The starting design is an 89-residue minibinder directed against methylated-DNA--protein-cysteine methyltransferase from a Bacillota bacterium. All structures described here are computed, and every change in binding is a prediction that no measurement has confirmed.

Target sequence: MRVYKHYTPLGLILLAEEEQRFVKIWLADSDEEQAHRRSPLLPQPYASDLDLYFRGETVEFNWPLKLVGTPFQKRVWQELLQIPYGKTTTYKQLGEKIGTKGYRAVGQAVGANPLIIVVPCHRVLAARGLGGYSCGLEMKQSLLRLEKILREERAR

Starting binder sequence: SVEEGYKELEKAMLAVFKEHPDDKDGQYDLRDLYEFSKNHLKSEDYIKRAIEVLQEGIKNGESLLKIIDNLEKAILEQARKEFNEVLNQ

A model of the two together, with the target as the first chain:
């Protein structure tokens, strides 16, 4: 397993690769920033995709991924991958699409997303407002503003 | 210009290497930061700040590790500034 680093407006992002597939993408905390100083920089074309995304361009991440989790988690994450840039869904709609009324379990699976940004869990909203986000609500708001979702006054 | 600025930043980086000739790992780390900057950051203000970080590090006798830490902070600060500008457009 190899870990790459990429500097972003949200901080240092770490990306773990196994057998040429990404298995984890996460925001480094301060201890991880120091521990990963010697990690290689994220290579092209992935580095360019992230830079364009953070500049506000429409990017559809077509990256090789390896989803590691329970069958239920993988069903949820696969459905997240279908949410286009600039579009959203709700936890209820997501649960309905995968055939469950267990919306708490759906929310837990969304929150357990191992690949932030690329698997777009930030595009899943609660019925009343933003809902939660594993990396904090401020980061979710920033990503939604970047995609021009929050500039719409249609949140219920 | 951005191109001329990065030529000056490279010269500053090489001067840091001259001050730390036996720390090859630190030299590679600093070069990685230079390459990231060159490929991803096009702000003349950032380039000027990055040059200052390296030059001040030499002047003050800072360790290469501290110089690297300070340049990483400058990179993250510039990335956040550019992102905030995008969000306010």
């Amino acid at each position: 397993m190899r870990v790459y680093k990429h500097y972003t407006p949200l901080g240092l992002i770490l990306l773990a690769e196994e057998e040429q597939r990404f298995v984890k993408i996460w925001l480094a905390d301060s201890d991880e920033e120091q521990a990963h100083r010697r990690s290689p920089l994220l290579p092209q074309p992935y580095a360019s995709d992230l830079d364009l995304y953070f500049r506000g361009e429409t990017v559809e991440f077509n990256w090789p991924l390896k989803l590691v989790g329970t069958p239920f988690q993988k069903r949820v994450w696969q459905e997240l991958l279908q949410i286009p840039y600039g579009k959203t869904t709700t936890y209820k709609q997501l649960g309905e699409k995968i055939g469950t009324k267990g919306y708490r379990a759906v929310g837990q699976a969304v929150g357990a997303n191992p690949l932030i940004i690329v698997v777009p869990c930030h595009r899943v909203l609660a019925a009343r407002g933003l809902g939660g986000y594993s990396c904090g609500l401020e980061m979710k708001q920033s990503l939604l503003r970047l995609e021009k979702i929050l500039r719409e006054e249609r949140a219920r | 210009s951005v191109e001329e600025g990065y030529k000056e930043l490279e010269k500053a980086m090489l001067a840091v290497f001259k001050e730390h000739p036996d720390d090859k790992d630190g030299q590679y780390d600093l070069r990685d930061l230079y390459e990231f900057s060159k490929n991803h950051l096009k702000s003349e203000d950032y380039i000027k700040r990055a040059i200052e970080v390296l030059q001040e590090g030499i002047k003050n006798g800072e360790s290469l590790l501290k110089i690297i830490d300070n340049l990483e902070k400058a990179i993250l600060e510039q990335a956040r500034k550019e992102f905030n500008e995008v969000l306010n457009q």

The binder rests on the target through its second and fourth helices. Binder L33, F36, E72, I75 and L76 gather around Y7, a strand residue of the target. Farther along helix 4, A79 and F83 meet target P9, and F83 and L87 reach a patch formed by target F54, S142, R145 and L146. Polar contacts flank these surfaces: binder D25 and D29 form salt bridges with target R38, binder D69 and E72 do so with target R37, and binder H40 hydrogen-bonds to target D51.

Each mutant is compared with the parent sequence, meaning the best design up to that point. Swaps always refer to binder positions.

## L76F

The L76F mutant is predicted to engage the target more strongly than the starting design does. Leucine at this helix 4 position lies against target Y7 and G11. Phenylalanine keeps both and also reaches target L12, while elsewhere binder D32 gains a salt bridge with target K5 and binder D29 meets target R37. Because glycine has no side chain, G11 plausibly leaves room that the larger ring fills better. L76F becomes the parent sequence.

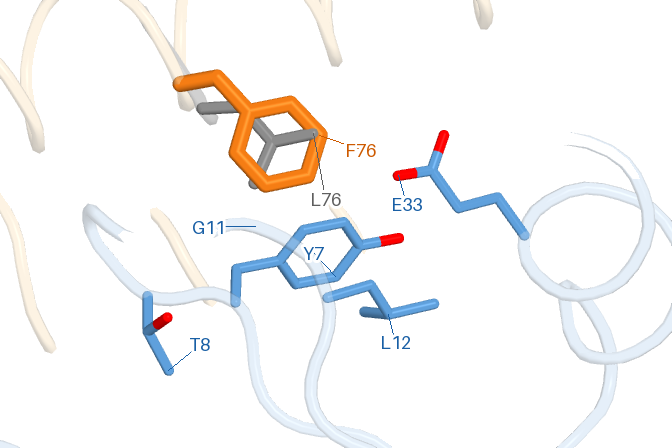
L76F, with the old side chain in gray, the new one in orange and target Y7, T8, G11, L12 and E33 in blue. The close-ups each come from a single predicted structure, whose polar contacts are dashed; the text goes by what most predictions agree on, which may be fewer bonds.

## F83M

For F83M, predicted binding is about steady. In the parent, F83 on helix 4 spans target P9, L10, F54, S142 and L146, whereas methionine retains only P9 and L146. Nonpolar contact with these residues may supply much of what the position contributes. The parent keeps F83.

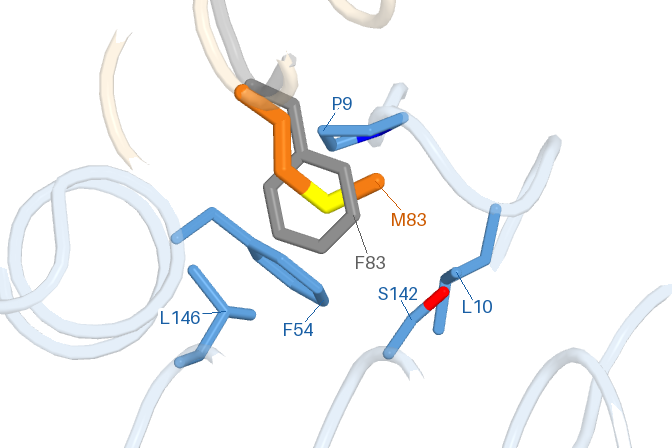
F83M beside target P9, L10, F54, S142 and L146.

## H40Q

The model indicates that H40Q weakens the interface. H40, on helix 2, lies against target A47 and D51 and hydrogen-bonds to the latter. Glutamine preserves that bond and shows a backbone hydrogen bond with target R55, but loses A47. The flat histidine ring may fit this surface better than a flexible amide does, and H40 stays.

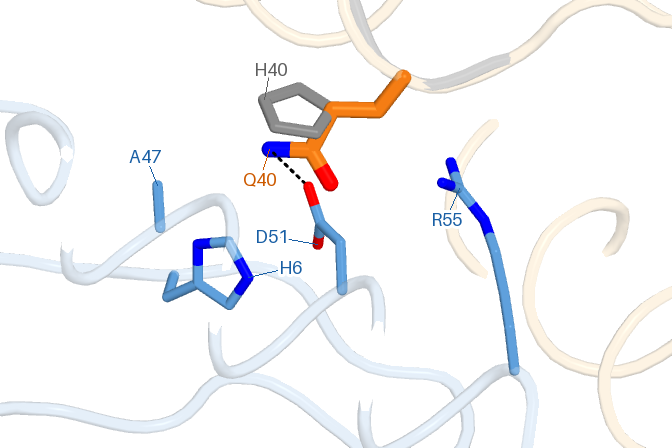
H40Q near target H6, A47, D51 and R55.

## L87M

The L87M mutant is expected to bind far less strongly than the parent. L87, near the end of helix 4, rests against target R145 and L146. With methionine, the binder cannot be placed reliably, so there are no new contacts to compare. Both side chains are nonpolar, which suggests that leucine's compact, branched shape matters. The swap is discarded.

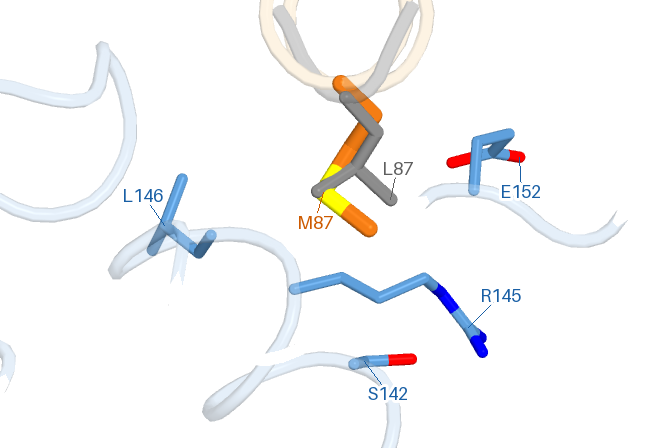
L87M with target S142, R145, L146 and E152.

## D25E

For D25E, computed binding is higher. Both acids at this helix 2 position touch target R38 and form a salt bridge with it, and the backbone hydrogen bond with R38 seen in the parent is absent in the mutant. The contacts therefore do not explain the gain, although the longer glutamate may meet the arginine with less strain. The parent sequence now carries L76F+D25E.

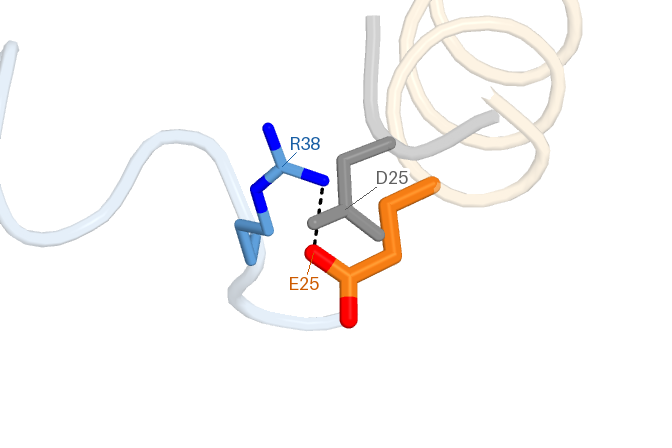
D25E next to target R38.

## L33S

According to the model, L33S greatly weakens the interface. L33 extends from helix 2 to the ring of target Y7, and the serine mutant yields no dependable bound arrangement. A small polar side chain probably leaves the tyrosine poorly covered and may also destabilize the helix. L33 is retained.

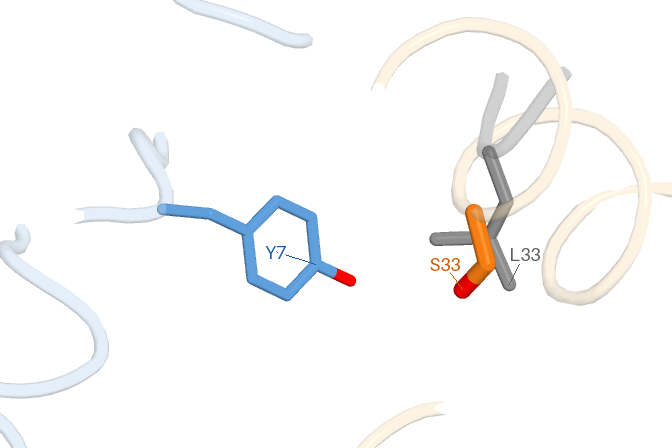
L33S alongside target Y7.

## F83N

The F83N mutant is predicted to hold the target far more weakly than the parent does. Phenylalanine covers target P9, F54, S142 and L146, but with asparagine the position of the binder becomes uncertain. Since methionine is tolerated, loss of the ring alone is an unlikely cause. More probably, a short polar amide can neither fill this largely nonpolar site nor repay the cost of shedding its water. F83 remains.

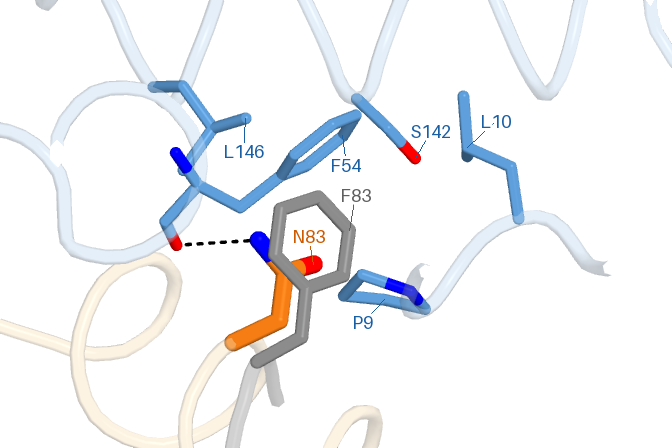
F83N among target P9, L10, F54, S142 and L146.

## L87K

For L87K, modelled binding is much lower. Leucine's contacts with target R145 and L146 give way to a complex too uncertain to interpret. Lysine would bring a positive charge close to R145, but the uncharged methionine also fares badly, so their shared long, unbranched shape may matter more than repulsion. The parent is unchanged.

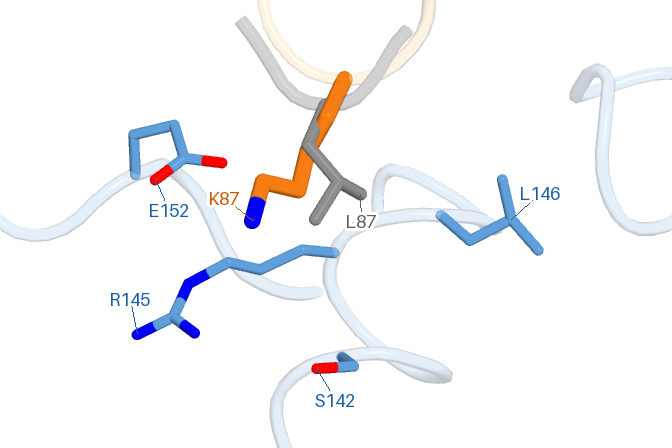
L87K in the region of target S142, R145, L146 and E152.

## L65Q+A79L

The model suggests that L65Q+A79L strengthens the interface. Both positions lie on helix 4. Residue 65 only grazes target R37, whether as leucine or glutamine. At 79, alanine reaches target P9 alone, while leucine extends across Y7, T8 and P9. Binder H40 also picks up contact with target A47. Fuller packing at 79 is a plausible explanation, but neither swap is tried alone, so the gain belongs to the pair. Both join L76F+D25E in the parent sequence.

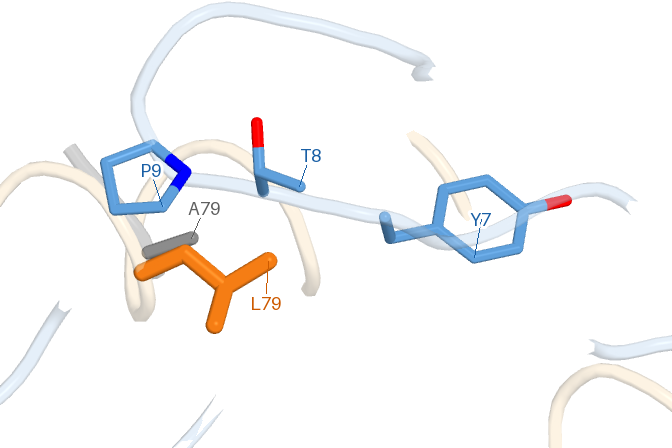
The A79L swap against target Y7, T8 and P9.

## L87I

The L87I mutant is predicted to engage the target about as strongly as the parent does. Isoleucine keeps leucine's contacts with target R145 and L146, and the lapse of binder H40's contact with target A47 has no evident cost. Read alongside the methionine and lysine mutants, this suggests that the site prefers a branched aliphatic side chain. With no clear gain, L87 stays.

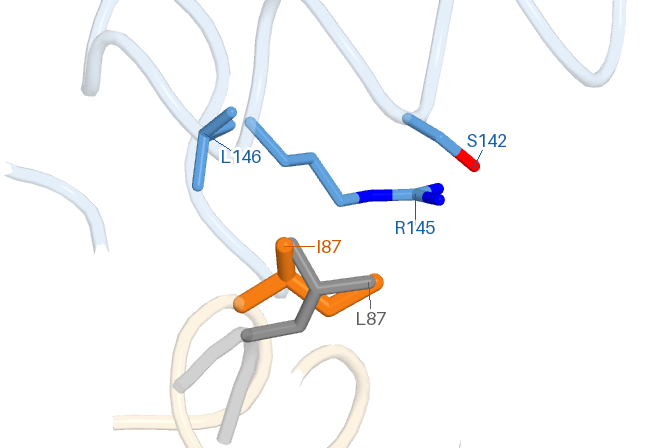
L87I beside target S142, R145 and L146.

## L33F

For L33F, expected binding is much lower. Phenylalanine still touches target Y7, as leucine does, but binder E72 loses its hydrogen bond to that tyrosine and binder I75 no longer reaches it. Binder H40 also parts from target A47. The ring appears to crowd its neighbours around Y7. Given the serine result, position 33 seems to need a nonpolar side chain of intermediate size, and leucine is kept.

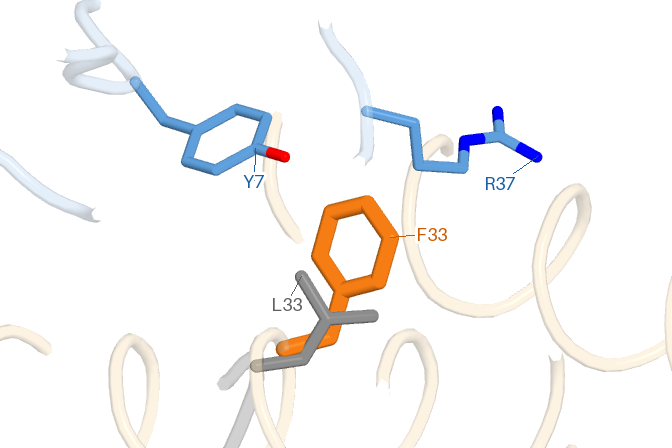
L33F near target Y7 and R37.

## N88E

In the model, N88E leaves the interface about as strong as before. N88, at the tip of helix 4, only brushes target R145 and E152, and glutamate makes no persistent contact with the target. The contact between binder H40 and target A47 again disappears. Position 88 seems too peripheral for the new charge to count, and the swap is not adopted.

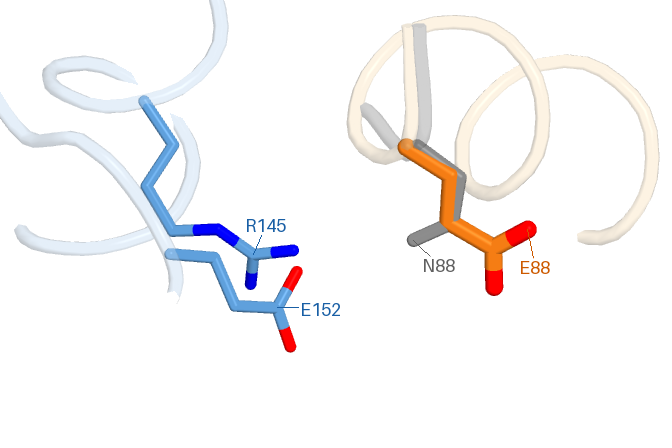
N88E with target R145 and E152.

## Q65N+L79D

The Q65N+L79D mutant is computed to bind far less strongly than the parent. Q65 has only marginal contact with target R37, whereas L79 covers target Y7, T8 and P9. After the swaps, no trustworthy placement of the binder emerges. Burying a charged aspartate against this uncharged stretch is likely to be costly, although the effects of the two swaps cannot be separated. Q65 and L79 are retained.

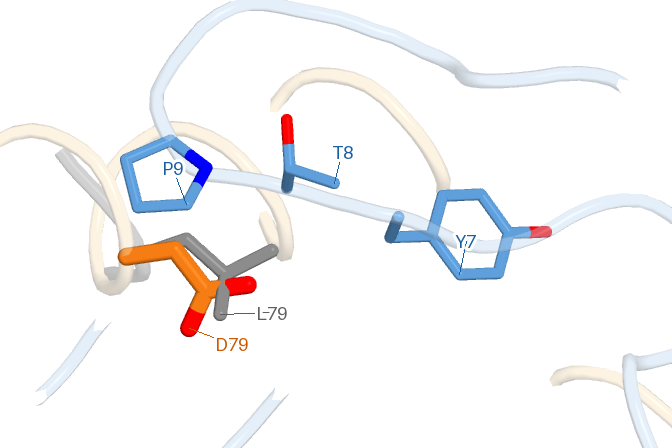
The L79D swap at target Y7, T8 and P9.

## F36Q

For F36Q, predicted binding falls sharply. F36, on helix 2, lies against target H6, Y7 and L41. Glutamine still touches Y7 and L41 and forms a hydrogen bond with H6, while binder H40 loses target A47. The new bond apparently cannot replace the broad nonpolar face of the ring, so the parent keeps F36.

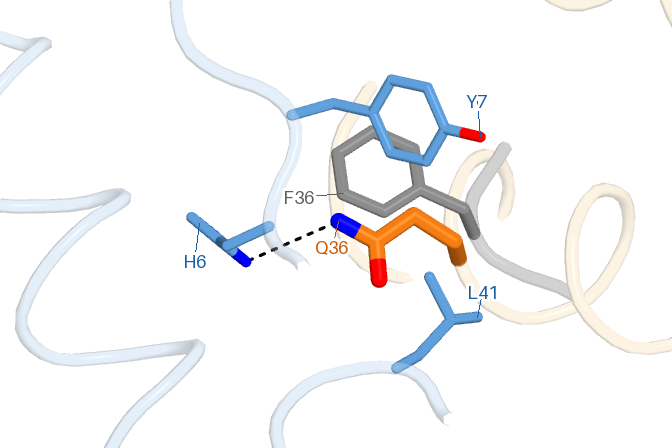
F36Q among target H6, Y7 and L41.

## F83H

The model indicates that F83H weakens the interface. Histidine keeps target P9 and L146 and hydrogen-bonds to the backbone of target F54, but gives up phenylalanine's packing with L10, F54 and S142. Methionine makes similarly reduced contacts without a clear penalty, so polarity is the likelier cause. Histidine may fare less badly than asparagine because its ring fills more of the site. F83 stays.

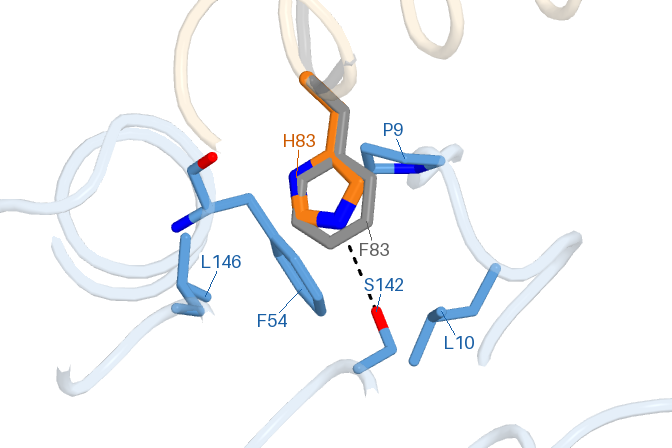
F83H beside target P9, L10, F54, S142 and L146.

## The final design and the target's preferences

The best design overall carries D25E+L65Q+L76F+A79L. It is predicted to bind far more strongly than the starting design, and its interface is modelled with confidence.

Final binder sequence: SVEEGYKELEKAMLAVFKEHPDDKEGQYDLRDLYEFSKNHLKSEDYIKRAIEVLQEGIKNGESLQKIIDNLEKAIFEQLRKEFNEVLNQ

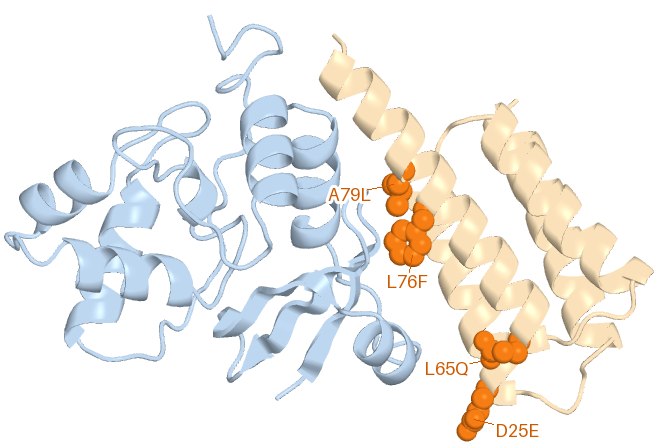
The whole final complex, with the target in pale blue, the binder in pale orange and the side chains that differ from the start as orange spheres.

The predictions favor close nonpolar coverage of the target from Y7 to L12. On the binder, this means leucine at 33, phenylalanine at 36 and 76, and probably leucine at 79, whose benefit is seen only together with L65Q. At the neighbouring patch around target F54 and L146, they favor a large nonpolar residue at binder position 83, either phenylalanine or methionine, and a branched one at 87, either leucine or isoleucine.

Around these surfaces, the predictions favor glutamate over aspartate at binder position 25, facing target R38, and histidine over glutamine at 40, facing target D51. Binder D29, D32, D69 and E72 supply further salt bridges to target R38, K5 and R37, though none is tested by a swap.

The choices the predictions disfavor are polar side chains at binder positions 33, 36 and 83, a bulky ring at 33, long unbranched residues at 87, and probably aspartate at 79. At 36 and 83, even a new hydrogen bond to the target does not make up for the loss of a well-fitted nonpolar side chain.